A leucine at the end of a helix in the bacterial regulatory protein RecX offers a binder both a greasy side chain to lean on and a backbone open to hydrogen bonding. RecX is the target here, and the binder is a nanobody.

Target sequence: MNKQTEYQNIFDKVIKFATLRPRSIKEIERYFNRKKTVKGVQKQLFNKLKSLGLVDDKEFARWWVDQRLTFRPKGERLLRNELRIKGISEDIISTVFEEKNVINEQKKIATNIMSKKVNQYNNLPMNKARKRAYSLLLRRGFDWDIAREVIDEFLDKK

Starting nanobody: EVQLVESGGGLVQPGGSLRLSCVGSGRGNSSYTMGWYRQAPGQEPEFLARIFDPGATRYADSVKGRFTISRDLAKSTVYLQMDYLKPEDTAVYYCNAISSPKSGIAWGQGTQVTVSS

Predicted starting complex, target first:
Amino acid sequence: MNKQTEYQNIFDKVIKFATLRPRSIKEIERYFNRKKTVKGVQKQLFNKLKSLGLVDDKEFARWWVDQRLTFRPKGERLLRNELRIKGISEDIISTVFEEKNVINEQKKIATNIMSKKVNQYNNLPMNKARKRAYSLLLRRGFDWDIAREVIDEFLDKK
Amino acid sequence: EVQLVESGGGLVQPGGSLRLSCVGSGRGNSSYTMGWYRQAPGQEPEFLARIFDPGATRYADSVKGRFTISRDLAKSTVYLQMDYLKPEDTAVYYCNAISSPKSGIAWGQGTQVTVSS
């Protein structure tokens, strides 16, 4: 086997990885590291992936936020941390959060989570119900002020 | 090998719309991603949009909000809906198909889009 055949084999594998779903730059770099890809080959393949529209951190972040807000609702802090782990810059995160109104949607999202859990609190003393509700919303990544507003609306009015 | 044919190009006034089609033939496997690109004379090719196998889409910033990629799996066809066209959208438009691992990358011959008053 020659170097051109090895390049094509790595290309075929990374293409499969990059076409299953949008990928971040960091995810592609980690893939090359797992495959022990030589730096020169990594650069060539990365440039090819970019030219094919398979790698873009801003578009990855847009897709990630849409997926999480639709199918795995969570608060702004956890969502931001997930994007940081994926290697997305703070500038991109801030831009995408502004575009998607992530902060303005926090109360609606937290309210929806609470509506699905309210039955677990029906027979608890109010203090206990509030503590459990706070623990849930804070673990899901919501700010204290949002959690308080939502819990007050759900538990104090009921 | 996969062969791709683009169609739907033509002359349109600024602010107008066109819908491009990219029809594939000769495919043995179905799992792939398809994308749209354009090239104006003397320019480098520009990525426009891609639709991934699970249905996720990606757009270049230059066309986001104006162009929409979609597909009809039964017809082996990918579409590019282009709205609010501008003179700078004038180019030859190409589609490609990227499938793993045997087929590699297939390109169409292109279709001309001209936006002029």
């Amino acid at each position: 086997m020659n170097k051109q055949t090895e390049y094509q084999n790595i290309f075929d594998k990374v293409i499969k990885f990059a076409t299953l779903r949008p990928r971040s730059i960091k995810e592609i770099e980690r893939y090359f590291n797992r495959k022990k890809t030589v730096k020169g080959v990594q650069k060539q393949l990365f440039n090819k992936l970019k030219s094919l529209g398979l790698v873009d951190d801003k578009e990855f972040a847009r897709w990630w936020v849409d997926q999480r807000l639709t199918f795995r609702p969570k608060g702004e802090r956890l969502l931001r941390n997930e994007l940081r782990i994926k290697g997305i810059s703070e500038d991109i995160i801030s831009t995408v959060f502004e575009e998607k109104n992530v902060i303005n949607e926090q109360k609606k999202i937290a309210t929806n989570i609470m509506s699905k859990k309210v039955n677990q609190y029906n027979n608890l003393p109010m203090n206990k119900a509030r503590k459990r509700a706070y623990s849930l919303l804070l673990r899901r990544g919501f700010d204290w002020d949002i959690a308080r507003e939502v819990i007050d609306e759900f538990l104090d009015k009921k | 090998e996969v062969q791709l044919v683009e169609s739907g190009g033509g002359l349109v006034q600024p602010g107008g719309s066109l819908r491009l089609s990219c029809v594939g033939s000769g495919r043995g496997n179905s799992s792939y991603t398809m994308g749209w690109y354009r090239q104006a004379p003397g320019q480098e090719p520009e990525f426009l949009a891609r639709i991934f196998d699970p249905g996720a889409t990606r757009y270049a910033d230059s066309v986001k909000g104006r162009f929409t990629i979609s597909r009809d799996l039964a017809k082996s066809t990918v579409y590019l809906q282009m709205d609010y066209l501008k003179p700078e959208d004038t180019a030859v438009y190409y589609c490609n198909a990227i499938s793993s691992p045997k087929s590699g990358i297939a390109w169409g011959q292109g279709t001309q889009v001209t936006v002029s008053s």

Every structure, and every gain, loss or tie described, is computed rather than measured. Numbering runs sequentially along each chain, following no antibody scheme.

That leucine is target L52, whose backbone initially bonds to binder Y37 in the framework and R50 in the CDR2 loop. Each trial modifies the baseline, the best design so far, and only improvements carry forward.

What would you expect P to I at position 101, with K to T at 102, to do to binding? They are predicted to strengthen it, and both enter the baseline. Neither original CDR3 residue holds the target steadily. Now I101 makes a backbone hydrogen bond to target K16, T102 grazes that lysine, and binder S103 meets target I15. Either replacement could be responsible.

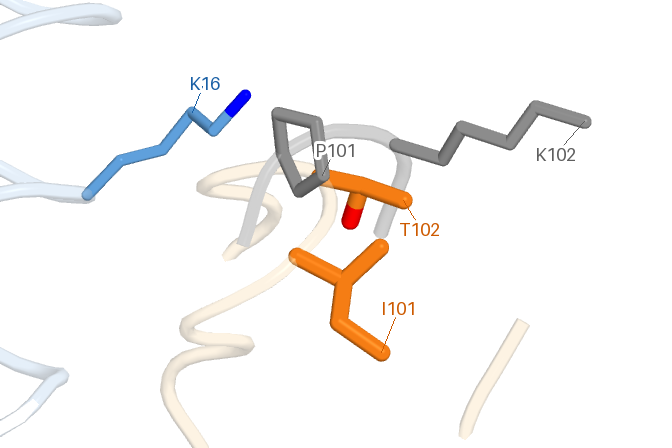
P to I at 101 and K to T at 102 near K16, with the old binder overlaid on the new pose, old side chains gray, new ones orange and target residues blue. Dashes in these pictures mark polar contacts in a single prediction; a bond that most other predictions lack is treated as absent in the text.

Could you tell me how binding shifts, if at all, with S to Y at position 103? The prediction shifts downward. Serine lies against target D12, I15 and K16; tyrosine gives up I15, and binder I101 loses its hydrogen bond. The ring may be too bulky beside this helix.

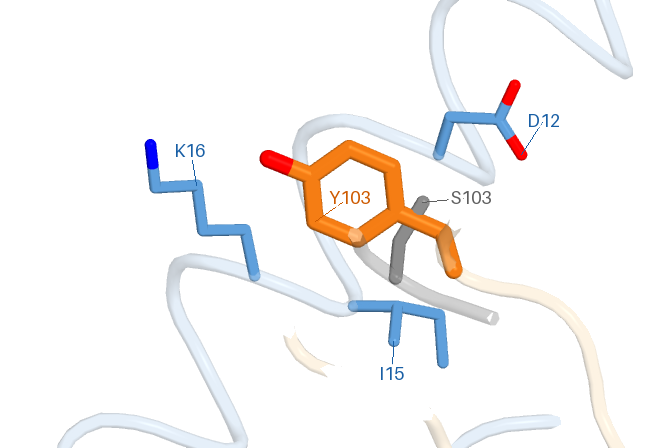
S to Y at 103, with target D12, I15 and K16.

If R to Y at position 50 goes in, is the complex more or less stable? Much less stable, in the model. Arginine bonds to the backbone of target L52 and rests on target L54. The variant cannot be placed reliably, so the loss of arginine's long hydrogen-bonding reach is only a plausible cause.

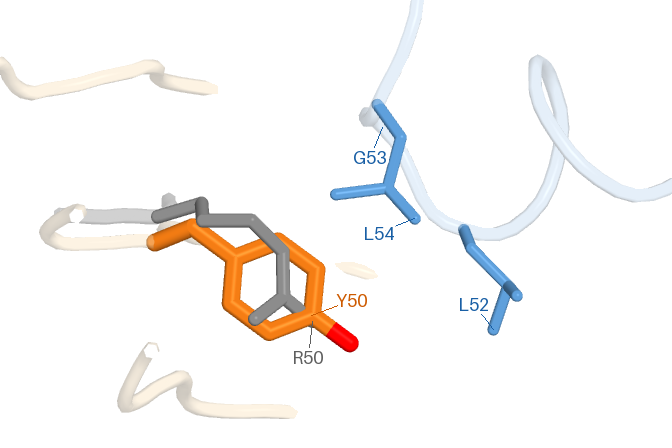
R to Y at 50, with target L52, G53 and L54.

What might T to R at position 33, with S to P at 100, do to binding strength? They are expected to weaken it. T33 in CDR1 touches target T19, and S100 in CDR3 touches target T19 and L20. No trustworthy arrangement emerges for the variant, and the blame cannot be divided.

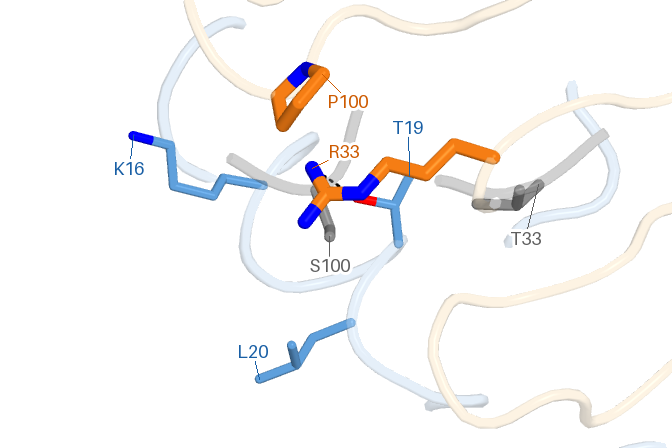
T to R at 33 and S to P at 100, with target K16, T19 and L20.

How does binding shift with R to T at position 58? Sharply upward, by prediction, and T58 joins the baseline. This CDR2 arginine forms a salt bridge with target D56. Threonine surrenders it and sits against target P22 and E59, while binder Y59 gains a backbone hydrogen bond to that glutamate. A shorter side chain may let the strand settle closer.

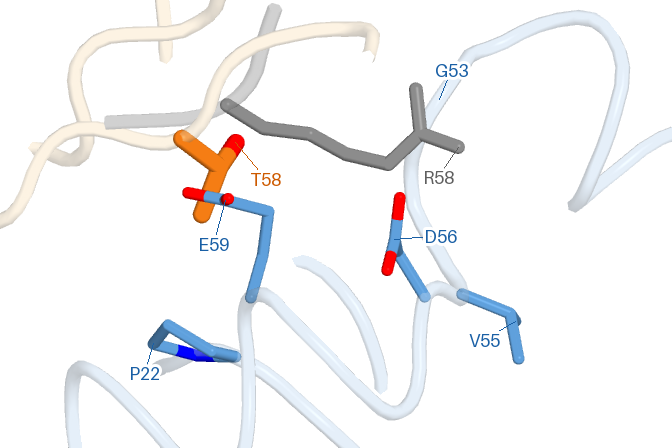
R to T at 58, with target P22, D56 and E59.

With P to N at position 54, is the complex more or less stable? It is computed to be more stable, and N54 is kept. Proline only brushes target L20, whereas asparagine bonds to it backbone to backbone and packs against it and target R21. Binder D53 gains a similar bond with target T19, and binder Y37 bonds to the backbone of target S51. Removing proline restores a backbone NH and some flexibility, which probably helps CDR2 align.

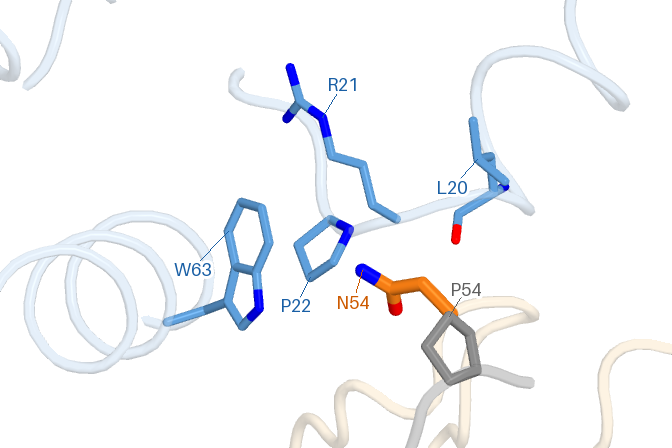
P to N at 54, with target L20, R21 and P22.

What do you expect from D to E at position 53, with I to H at 98? Much weaker predicted binding. E53 keeps the backbone bond to target T19 but stops packing there. In CDR3, I98 spans target I15 and L52, while histidine trades L52 for target K16. A polar ring may suit that hydrophobic patch poorly, though neither replacement is tested alone.

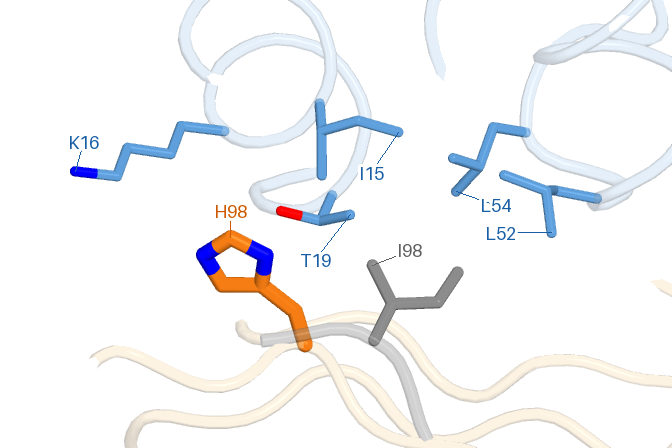
I to H at 98, with target I15, K16 and L52.

Can you say how binding moves with I to V at position 105? Downward, in the model. Isoleucine in CDR3 reaches target L52, while valine finds no lasting contact, presumably because it is a carbon shorter.

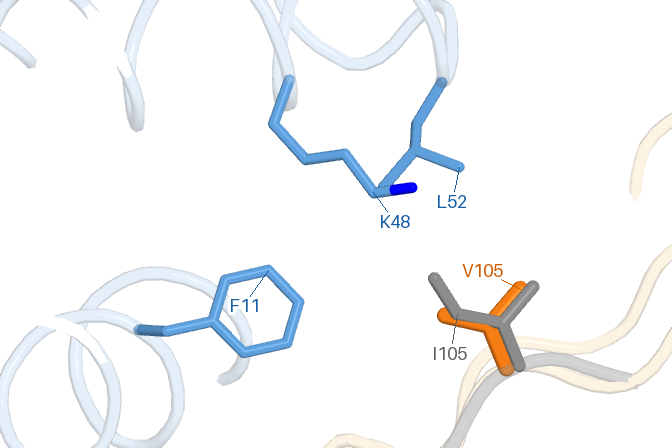
I to V at 105, with target F11, K48 and L52.

If F to Y at position 52 and Y to P at 59 go in, what happens to stability? It is predicted to fall steeply. The ring at 52 keeps the same partners. Proline, which has no backbone NH, loses the bond to target E59, and binder K64 loses its salt bridge there. This points toward proline without clearing the new hydroxyl.

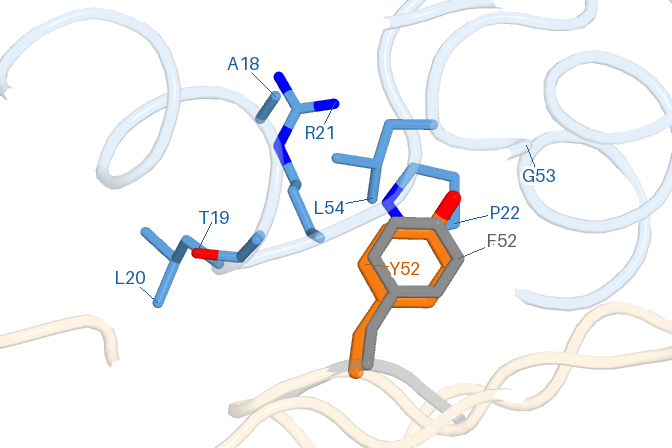
F to Y at 52, with target T19 through P22 and L54.

What should F to V at position 52 do to binding? The calculation has it weakening greatly. Phenylalanine covers target T19, L20, R21, P22 and L54, and the valine variant has no dependable bound position. Valine is probably too small to cover that surface.

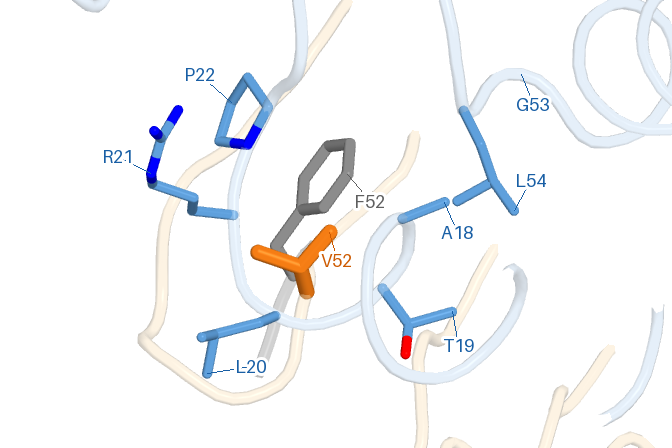
F to V at 52, overlaid on the earlier pose, with target T19 through P22 and L54.

Does binding shift with D to V at position 53? The prediction hardly moves, so D53 stays. Both residues touch target T19 and L20 and bond backbone to backbone with T19, suggesting that the charge is dispensable.

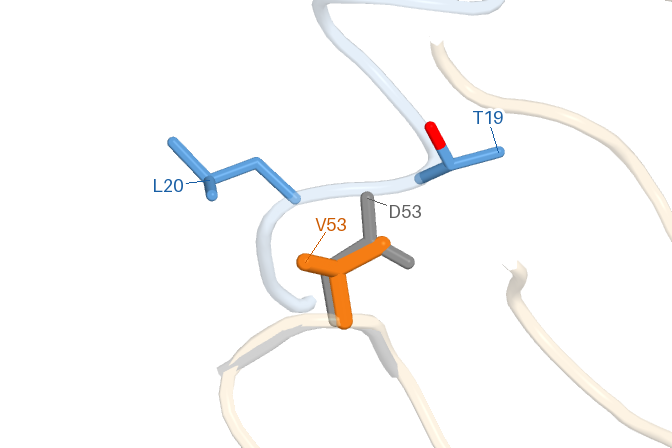
D to V at 53, with target T19 and L20.

Is the complex more or less stable with Y to P at position 59 and S to K at 103? Far less stable, as modelled. Serine by now touches target F11, D12 and I15 and hydrogen-bonds to D12; lysine exchanges all this for a salt bridge to D12. The links from binder positions 59 and 64 to target E59 vanish again, casting suspicion on proline without isolating it.

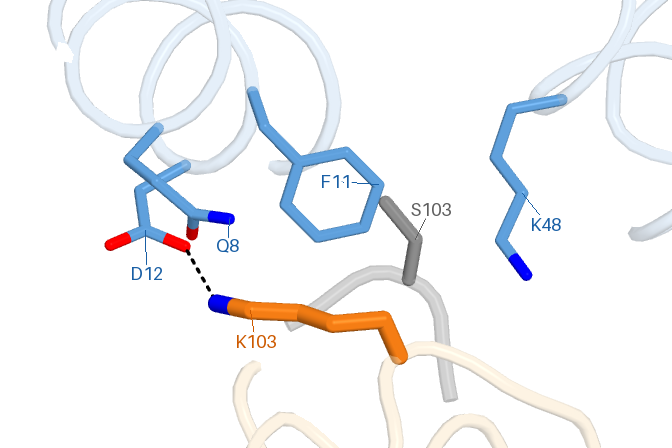
S to K at 103, with the old binder overlaid on the new pose, near target F11 and D12.

What would N to H at position 54, with I to F at 101, do to affinity? They are predicted to lower it. Histidine bonds to the backbone of target L20 but lacks asparagine's packing, and binder D53 loses its bond to target T19. F101 recovers a backbone bond to target K16 that I101 no longer makes, apparently too little to compensate.

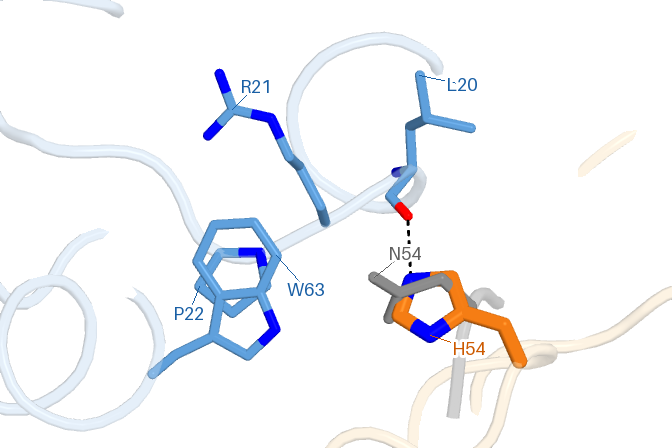
N to H at 54, with target L20, R21 and P22.

Which way, if any, does binding go with T to D at position 57 and I to T at 98? Steeply downward, by computation. Position 57 loses a glancing touch on target E59, which aspartate might repel. T98 keeps target I15 but exchanges target L52 for T19. Either replacement could contribute.

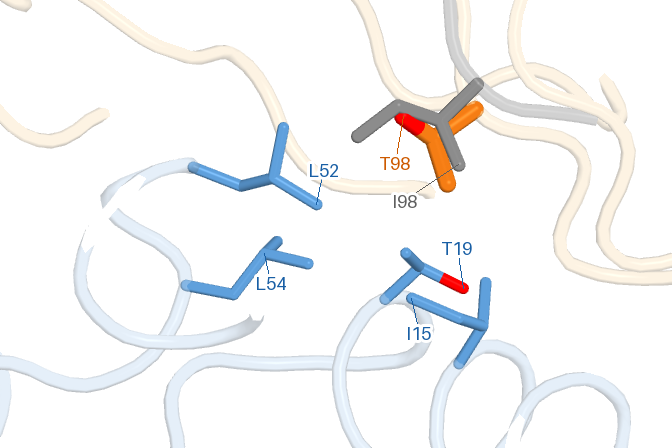
I to T at 98, with target I15, T19 and L52.

If I to M at position 101 goes in, how stable is the complex? About equally stable in the model, so I101 remains. Neither residue has a persistent target contact, which fits the tie.

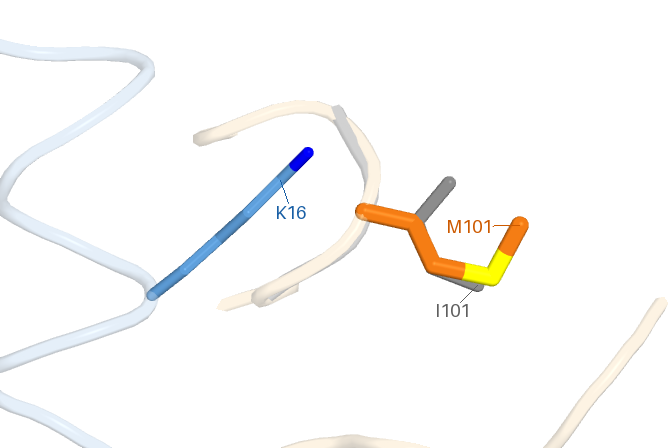
I to M at 101, with target K16.

What do you expect S to A at position 103 to do to binding? Essentially nothing is predicted to change, and S103 stays. Alanine still nestles against target F11, D12 and I15, so serine's hydrogen bond to D12 seems to add little.

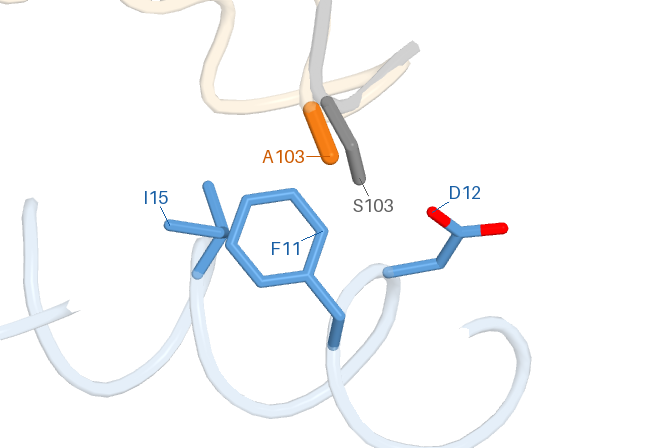
S to A at 103, with target F11, D12 and I15.

How does binding shift with T to S at position 33 and S to G at 103? The computed binding holds about level, and the baseline stands. S33 preserves the contact with target T19. Glycine only skims the helix, but binder I101 bonds to target K16 and binder I105 reaches target F11, perhaps offsetting the loss.

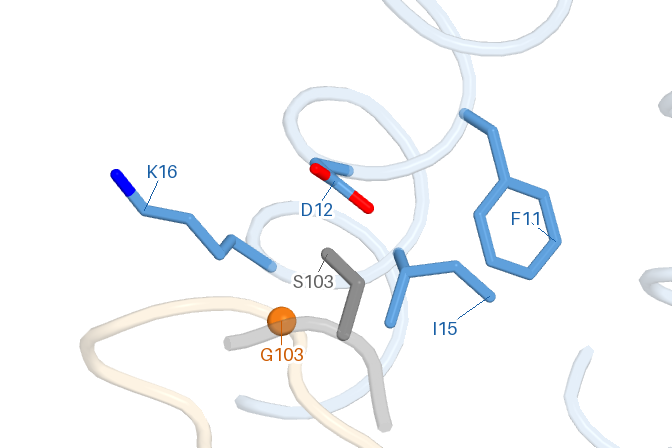
S to G at 103, with target F11, D12, I15 and K16.

The best design overall carries N54, T58, I101 and T102. It is predicted to bind far better than the starting nanobody, with a confidently modelled interface.

Final nanobody: EVQLVESGGGLVQPGGSLRLSCVGSGRGNSSYTMGWYRQAPGQEPEFLARIFDNGATTYADSVKGRFTISRDLAKSTVYLQMDYLKPEDTAVYYCNAISSITSGIAWGQGTQVTVSS

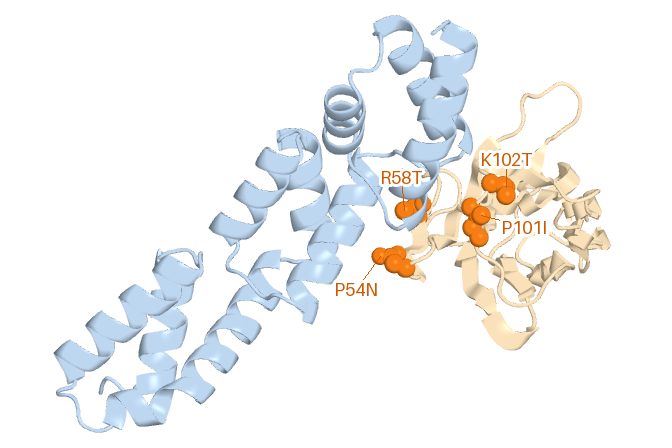
The final complex, with the target pale blue, the binder pale orange and the side chains that differ from the start as orange spheres.

The predictions favor a binder anchored by CDR2: phenylalanine at 52 over target T19 through P22, arginine at 50 reaching the backbone of target L52, and a short threonine at 58. They also favor backbone hydrogen bonds from binder positions 53, 54 and 59, with asparagine at 54 and either aspartate or valine at 53. Around target L52, the preferred design keeps binder Y37 and hydrophobic isoleucines at 98 and 105. Position 103 does best small, while 101 accepts isoleucine or methionine.

The predictions discourage proline at 54, tyrosine at 50 or 103, and valine at 52 or 105. Proline at 59 and polar residues at 98 also look unfavorable, though they appear only in paired replacements. On this surface, close packing and backbone bonding seem to count for more than an extra salt bridge.